A binder to this site on a cupin from Actinomycetes faces a mixed chemical surface. Aliphatic and aromatic side chains lie among histidines, charged groups and exposed backbone, so covering the nonpolar atoms also means accommodating polar groups that would otherwise interact with water.

Target sequence: MRLTFLGKATQGGGSPTLFATDRNTYVVQGWKVADAPDSVEIPHRLLAHVEAGTYVGARMVDTGRGSFTLLGEPVTDEEALSFMDIPGHETCVEVPKEREVWFGGAATG

Starting minibinder, 87 residues: MKYLVLLFAKKEGSDKPVEQNKVDFEAKSDDPKEIIAEALDALSKHGIKLEEPPNASNLEFNVKKDGYHFIVVVISEEELEEEKEEQ

The two are predicted to dock like this:
């Protein structure tokens, strides 16, 4: 699985990072979440780096401190893992890439 | 200077996913309070009318309206370009 770097959001001794994949997904690198190995914590602003007309199609919960916890799938692909520089207090998940639906416009479609 | 407004919308008391939208705009000011007003104006042109918060020193804030909790994040193009640099 090939990764393309999209951007990062450096915060507090870490660099949560967003990658696009070659299979219509995102790989999201962020802070480890206690007792939740399939989640990462990311600053809200990291999502500025999603590709135009898309969004991260994953369950997100606002922490109330400028971040989301984001639930995804574990990344086990060795090519992808070798491309990333993941510190011991961070991890990554793979999440769907979805087409943007403008708020209030096409919410039922 | 070009800016990006991120809009995240969560319906209160719902298990529905957070809705996510991005809007760009050109700011005429370098004062954070005025930049926020211009960002909200950009959202209003897309049909989303949110009230300006009293605390504008951080370009990220929350608004509650119509049973939603909105998170608004305003980021300069310059900051975004710096965040795209990688070794």
């Amino acid at each position: 699985m090939r990764l393309t770097f999209l951007g990062k959001a450096t915060q507090g001794g870490g660099s949560p990072t967003l990658f696009a994949t070659d299979r219509n997904t995102y790989v999201v690198q962020g802070w480890k979440v206690a007792d939740a190995p399939d989640s990462v914590e990311i600053p809200h602003r990291l999502l500025a780096h999603v590709e135009a007309g898309t969004y991260v199609g994953a369950r997100m919960v606002d922490t109330g401190r400028g971040s989301f916890t984001l639930l995804g799938e574990p990344v086990t692909d060795e090519e992808a893992l070798s491309f990333m520089d993941i510190p011991g207090h961070e991890t990554c998940v793979e999440v769907p890439k979805e087409r943007e639906v403008w708020f209030g416009g096409a919410a039922t479609g | 200077m070009k800016y990006l407004v991120l809009l995240f919308a969560k319906k209160e008391g719902s298990d529905k996913p957070v809705e996510q939208n991005k809007v760009d705009f050109e700011a005429k000011s370098d004062d954070p309070k005025e930049i926020i007003a211009e960002a909200l104006d950009a959202l209003s042109k897309h049909g989303i009318k949110l009230e300006e918060p009293p605390n504008a020193s951080n370009l990220e804030f929350n608004v509650k309206k119509d049973g939603y909790h909105f998170i608004v994040v305003v980021i300069s193009e310059e900051e975004l370009e710096e965040e795209k640099e990688e070794q």

All structures and binding outcomes described here are computed, not measured. Each trial modifies the template, meaning the best design so far, which is initially the starting sequence. Substitutions always refer to the binder, and target residues are identified as such.

## Trial 1: Glu60Leu/Tyr68Arg

Binder Glu60, in strand 3, hydrogen-bonds to target His44, and Tyr68, in strand 4, rests against target Phe103. The Glu60Leu/Tyr68Arg variant shows poorer predicted binding and is discarded. Leu60 only grazes target His44 and Gly66, and Arg68 finds no stable partner. Losing a hydrogen bond and an aromatic contact together may account for the decline, but the two effects are not separated.

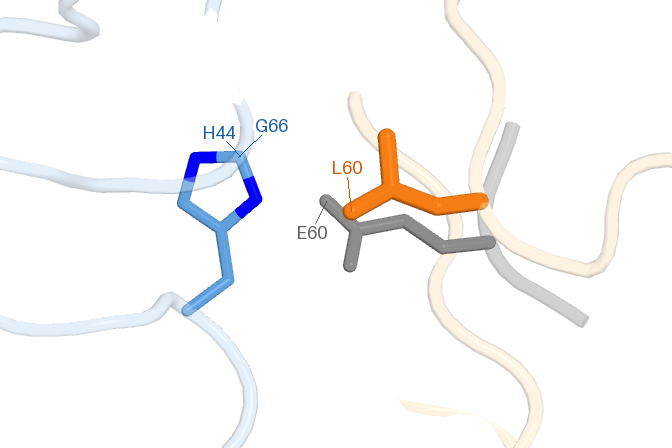
Glu60Leu, with the old side chain in gray, the new one in orange, and target His44 and Gly66 in blue. Each close-up shows one of several predicted models, with close polar atoms joined by dashes; some don't hold up in repeat predictions, and the text doesn't count them.

## Trial 2: Asn21Val/Glu60Leu/Lys84Trp

Binder Asn21, in strand 2, hydrogen-bonds to target Glu100 and the backbone of target Val101 and Phe103. Glu60 engages target His44, while Lys84, in helix 2, skims the surface. After these substitutions, the predicted affinity is lower, and the template stands. Val21 and Leu60 lose their hydrogen bonds, Trp84 hardly reaches target Phe5, and the binder shifts position. The rearrangement prevents assigning the loss to any one substitution.

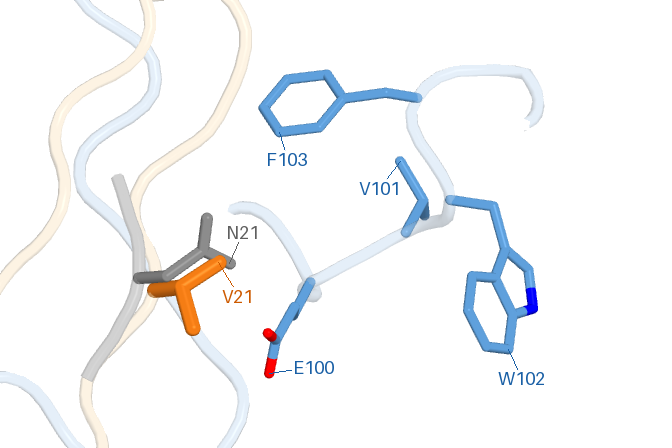
Asn21Val beside target Glu100, Val101, Trp102 and Phe103.

## Trial 3: Leu6Val/Glu86Phe

Binder Leu6, in strand 1, lies against target Arg45, Leu47 and Ala48, and Glu86, in the terminal loop, against target Phe5. The mutant is classified as affinity-neutral by prediction and is not adopted. Val6 retains only target Ala48, while Phe86 still meets target Phe5. A smaller aliphatic residue appears tolerable at position 6, although new polar contacts elsewhere, including a salt bridge from binder Asp15 to target Arg59, may compensate.

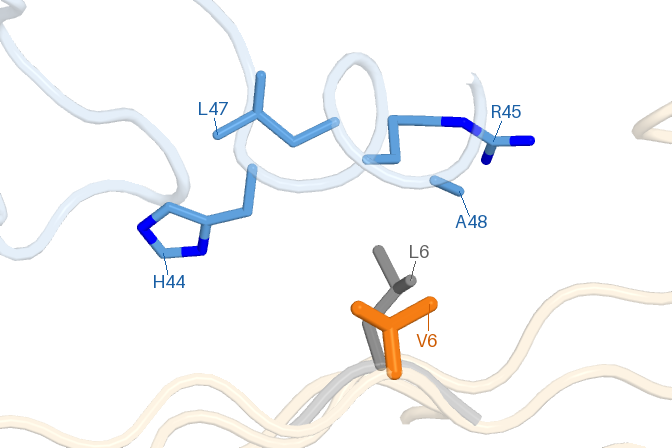
Leu6Val with target His44, Arg45, Leu47 and Ala48.

## Trial 4: Phe8Ser/Val23Ile/Glu79Lys

Binder Phe8, in strand 1, contacts target Leu47 and Phe68. Val23, in strand 2, contacts target Trp102, and Glu79, in helix 2, just reaches target Arg45. If the binder takes on these substitutions, its engagement is expected to be preserved, so the template stays. Ser8 gives up most of the packing, Ile23 keeps its partner, and Lys79 brings like charge near target Arg45. New backbone hydrogen bonds to target Ala58 and Met60 may offset these apparent costs.

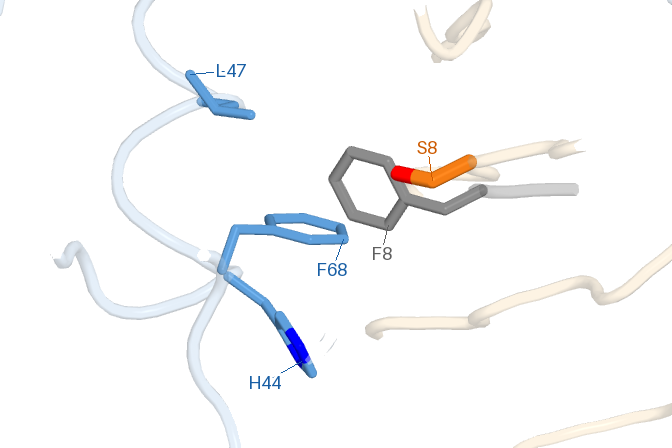
Phe8Ser with target His44, Leu47 and Phe68.

## Trial 5: Leu6Phe/Ile71Val/Glu79Asp

Binder Leu6 sits on the target helix bearing Arg45, Leu47 and Ala48, which Glu79 only brushes. Ile71, in strand 4, touches target His44, Asp62 and Phe68. This variant shows poorer modelled binding and is set aside. Val71 keeps the same partners, Asp79 has no lasting contact, and Phe6 retains only target Ala48. Binder Leu4 and Lys22 both lose their contacts with that alanine, suggesting that the aromatic ring disturbs the fit around it.

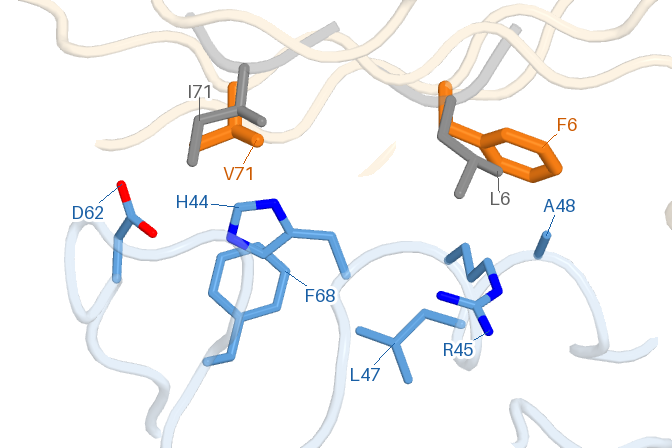
Ile71Val and Leu6Phe with target His44, Arg45, Leu47, Ala48, Asp62 and Phe68.

## Trial 6: Lys22Trp/Glu83Trp

Binder Lys22, in strand 2, hydrogen-bonds to the backbone of target Ala48 and Val50. Glu83, in helix 2, forms a salt bridge with target Arg45, a hydrogen bond to target His49 and a backbone pairing with target Lys8. After Lys22Trp/Glu83Trp, the computed affinity is lower, and neither is kept. Trp22 leans on target Val50 and Trp83 on target Arg45 and His49, but the polar bonds disappear. Nonpolar contact seems a poor replacement for this network.

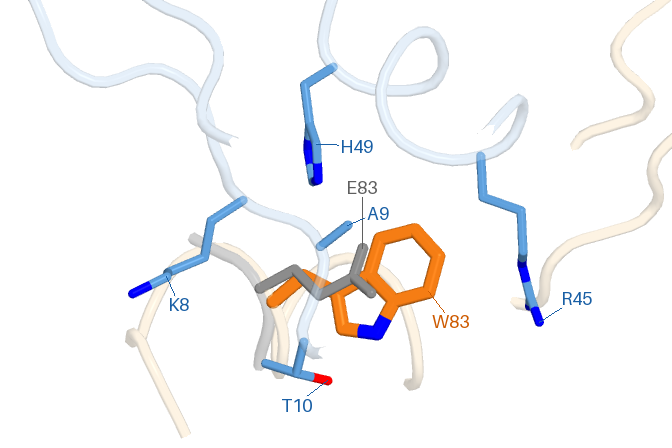
Glu83Trp with target Lys8, Ala9, Thr10, Arg45 and His49.

## Trial 7: Ile71Val/Glu86Gln

Binder Ile71 contacts target His44, Asp62 and Phe68, and Glu86 contacts target Phe5. The prediction classifies this mutant as affinity-neutral, leaving the template in place. Both new residues keep these partners, and binder Val73 now reaches target His44. Since valine is tolerated at position 71, the loss in trial 5 more plausibly arises from Leu6Phe or Glu79Asp.

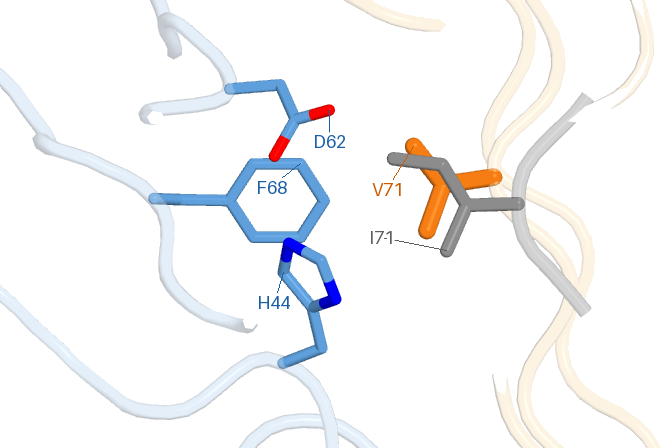
Ile71Val with target His44, Asp62 and Phe68.

## Trial 8: Leu6Ile/Glu19Gln/Asn21Ala

Binder Leu6 meets the target helix. In strand 2, Glu19 grazes target Phe103, and Asn21 hydrogen-bonds to the same target loop. With these substitutions, engagement is predicted to be preserved, and the template is unchanged. Ile6 keeps target Ala48, Gln19 reaches target Tyr55, and Ala21 fits against target Glu100 and Phe103. The Asn21 hydrogen bonds thus appear replaceable, and their loss alone is unlikely to explain trial 2.

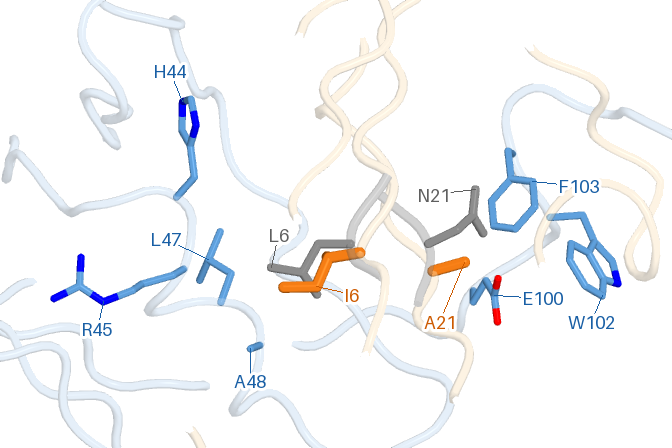
Asn21Ala and Leu6Ile with target residues including Leu47, Ala48, Glu100 and Phe103.

## Trial 9: Leu6Trp/Gln20Val/Leu80Thr

Binder Gln20, in strand 2, touches target Tyr55 and Met60 and hydrogen-bonds to the backbone of target Val56. Leu6 covers target Arg45, Leu47 and Ala48, and Leu80, in helix 2, touches target His49. The variant shows much poorer predicted binding and is rejected. Trp6 retains only target Ala48, which loses its contacts with binder Leu4 and Lys22, and Thr80 scarcely reaches target His49. Val20 forms backbone hydrogen bonds with target Val101 and Phe103. As in trial 5, bulk at position 6 may disturb neighboring contacts, here compounded by the other changes.

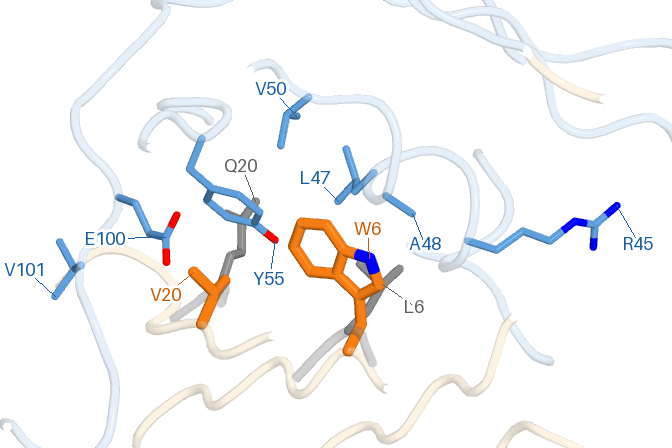
Gln20Val and Leu6Trp with target residues including Ala48, Tyr55, Glu100 and Val101.

## Trial 10: Glu60Val/Leu80His

Binder Glu60 hydrogen-bonds to target His44, and Leu80 rests on target His49. The mutant's computed classification is affinity-neutral, so it is not carried forward. Val60 makes only marginal contact, while His80 spans target Ala48 and His49. The hydrogen bond from position 60 seems dispensable here, so its removal may not by itself explain the Glu60Leu results.

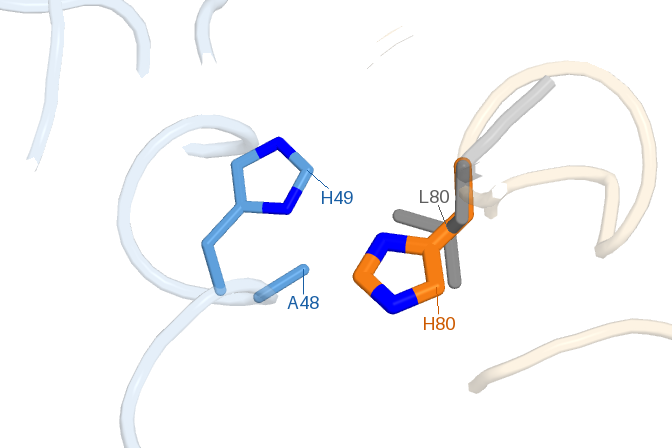
Leu80His with target Ala48 and His49.

## Trial 11: Glu60Ser/Lys84Asn

Binder Glu60 engages target His44, whereas Lys84 lightly touches target Phe5, Leu6, Gly7 and His49. If the binder takes on Glu60Ser/Lys84Asn, its modelled engagement is preserved, and the template remains. Ser60 has no stable contact. Asn84 lies against target Phe5 and Gly7 and hydrogen-bonds to the backbone of target Lys8, which binder Glu83 releases. This looks like an exchange of contacts with little net effect.

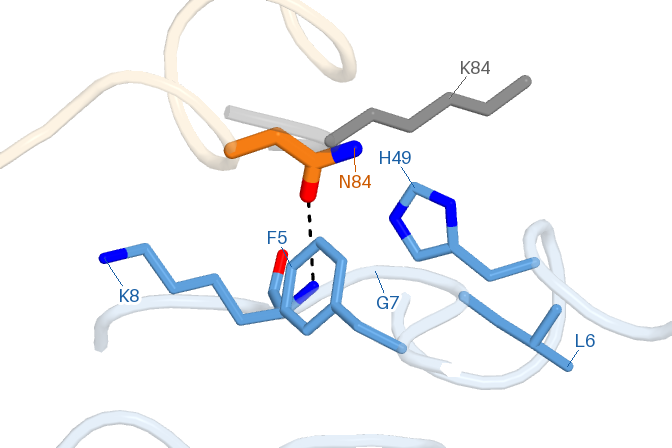
Lys84Asn with target Phe5, Leu6, Gly7, Lys8 and His49.

## Trial 12: Asn21Ile/His46Lys/Tyr68Trp

All three positions face one target loop. Binder Asn21 hydrogen-bonds to it, His46, in helix 1, touches target Trp102, and Tyr68 touches target Phe103. After these substitutions, the predicted affinity is about the same, and none is adopted. Ile21 keeps only nonpolar contact with target Trp102, while Lys46 and Trp68 have no persistent partners. These interactions with the loop apparently contribute little.

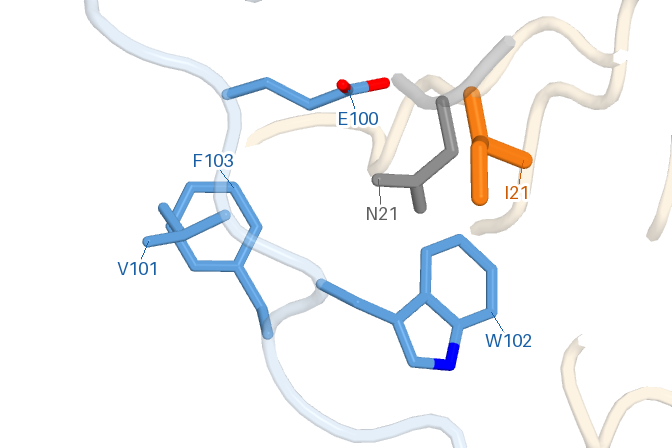
Asn21Ile with target Glu100, Val101, Trp102 and Phe103.

## Trial 13: Val18Ile/Lys84Arg

Binder Val18, in the loop before strand 2, contacts target Met60, and Lys84 makes only glancing contacts, including with target His49. The mutant is predicted to be affinity-enhancing and becomes the template. Ile18 reaches target Phe68 as well as Met60, and Arg84 lies against target His49 and hydrogen-bonds to it. An extra carbon on a nonpolar patch and a guanidinium group beside a histidine could each help, but their shares are unresolved.

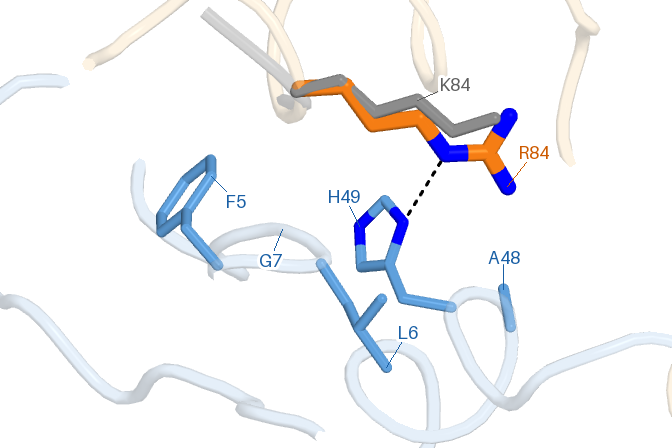
Lys84Arg with target Phe5, Leu6, Gly7, Ala48 and His49.

## Trial 14: Leu6Lys/Ile18Leu/Glu83Lys

In the new template, Leu6 touches target Ala48, Ile18 touches target Met60 and Phe68, and Glu83 links target Lys8, Arg45 and His49. This variant shows poorer computed binding and is dropped. Leu18 keeps both partners, Lys6 moves to target Leu47, and Lys83 trades the glutamate's network for a hydrogen bond to target Thr10. Charge reversal near target Arg45 is a likely cause, although a charge at the nonpolar position 6 may also be costly.

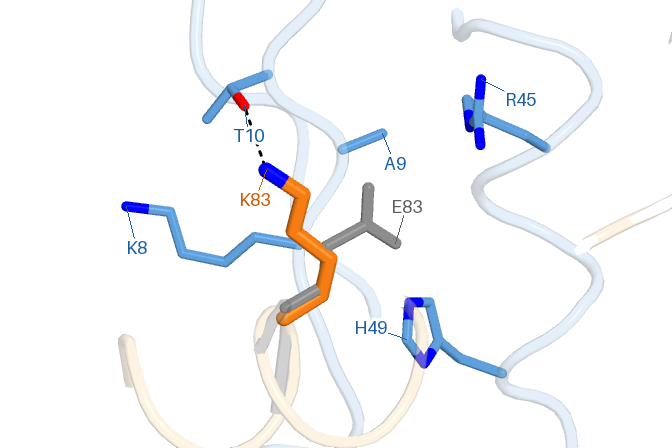
Glu83Lys with target Lys8, Ala9, Thr10, Arg45 and His49.

## Trial 15: Phe8Leu/Asn62Tyr/Tyr68Trp

Binder Phe8 contacts target Leu47 and Phe68, binder Asn62 in strand 3 has no regular partner, and binder Tyr68 contacts target Phe103. After these substitutions, the predicted affinity is higher, and all three enter the template. Leu8 adds target His44 to the existing contacts, Tyr62 both touches and hydrogen-bonds to target Asp62, and Trp68 makes no sustained contact. The fit of leucine and the reach of the tyrosine hydroxyl are plausible sources of the gain, though neither is tested alone.

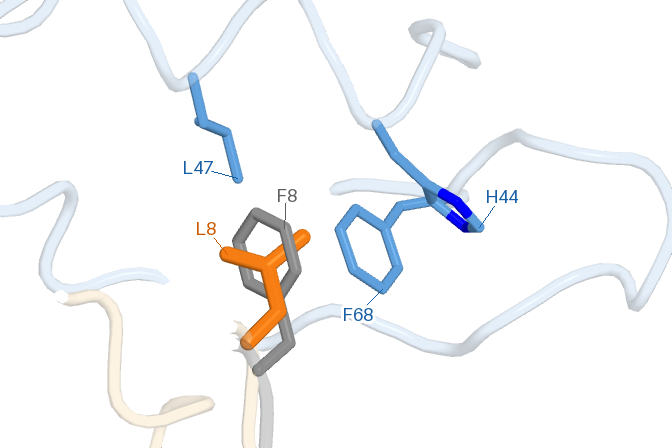
Phe8Leu with target His44, Leu47 and Phe68.

## Trial 16: Leu6Trp/Gln20Trp/Phe70Trp

Binder Leu6 now contacts target Leu47 and Ala48. Gln20 touches target Tyr55 and hydrogen-bonds to the backbone of target Val56, while Phe70, in strand 4, has no stable partner. If the binder takes on these tryptophans, its engagement is expected to be severely impaired, so the template is retained. Trp6 keeps its partners and Trp70 reaches target Phe103, but Trp20 loses the hydrogen bond, and binder Leu8 separates from target His44 and Leu47. The large rings probably prevent close seating against the target helix.

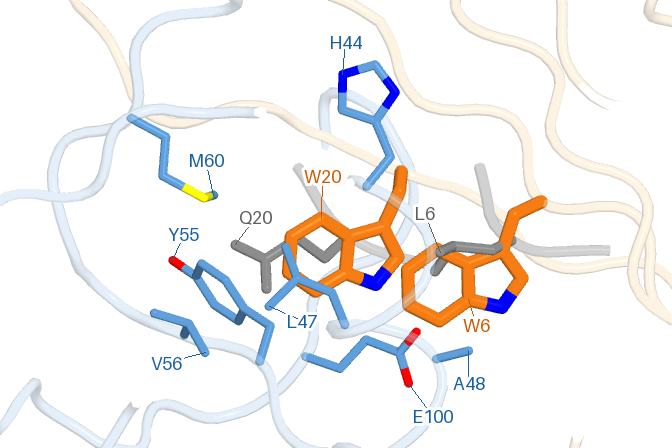
Gln20Trp and Leu6Trp with target residues including His44, Leu47, Ala48, Tyr55 and Val56.

## Final design and preferences of the site

The best design comes from trial 15. It carries Phe8Leu/Val18Ile/Asn62Tyr/Tyr68Trp/Lys84Arg, has a confidently modelled interface, and is predicted to bind better than the starting design.

Final sequence: MKYLVLLLAKKEGSDKPIEQNKVDFEAKSDDPKEIIAEALDALSKHGIKLEEPPNASNLEFYVKKDGWHFIVVVISEEELEEEREEQ

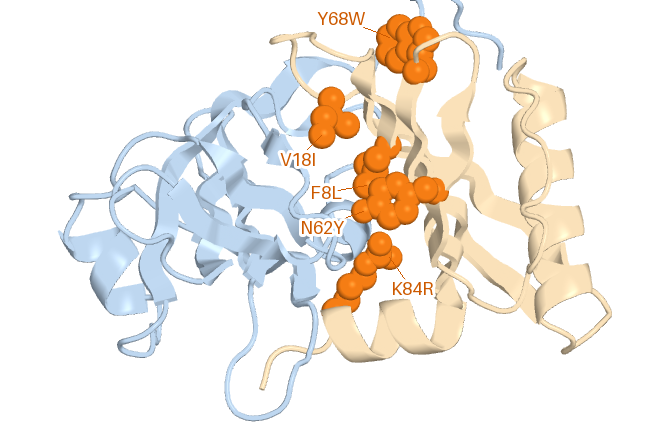
The final complex, with the target in pale blue, the binder in pale orange and side chains that differ from the start as orange spheres.

The predictions favor a core of moderately sized aliphatic side chains, with binder Leu6, Leu8, Ile18 and Ile71 covering target His44, Leu47, Ala48, Met60 and Phe68. Around this core, they favor polar groups matched to specific partners: Gln20 and Lys22 for the target backbone, Tyr62 for target Asp62, Glu83 for target Arg45 and His49, and Arg84 for target Ala48 and His49. Binder positions 21, 46, 60, 68 and 86 each tolerate at least some replacements.

Because every trial combines substitutions, individual liabilities remain inferences. The predictions disfavor aromatic or positively charged residues at binder position 6, tryptophan at position 22, and removal of the acid at position 83. The largest predicted losses occur when tryptophan at position 6 accompanies replacement of Gln20.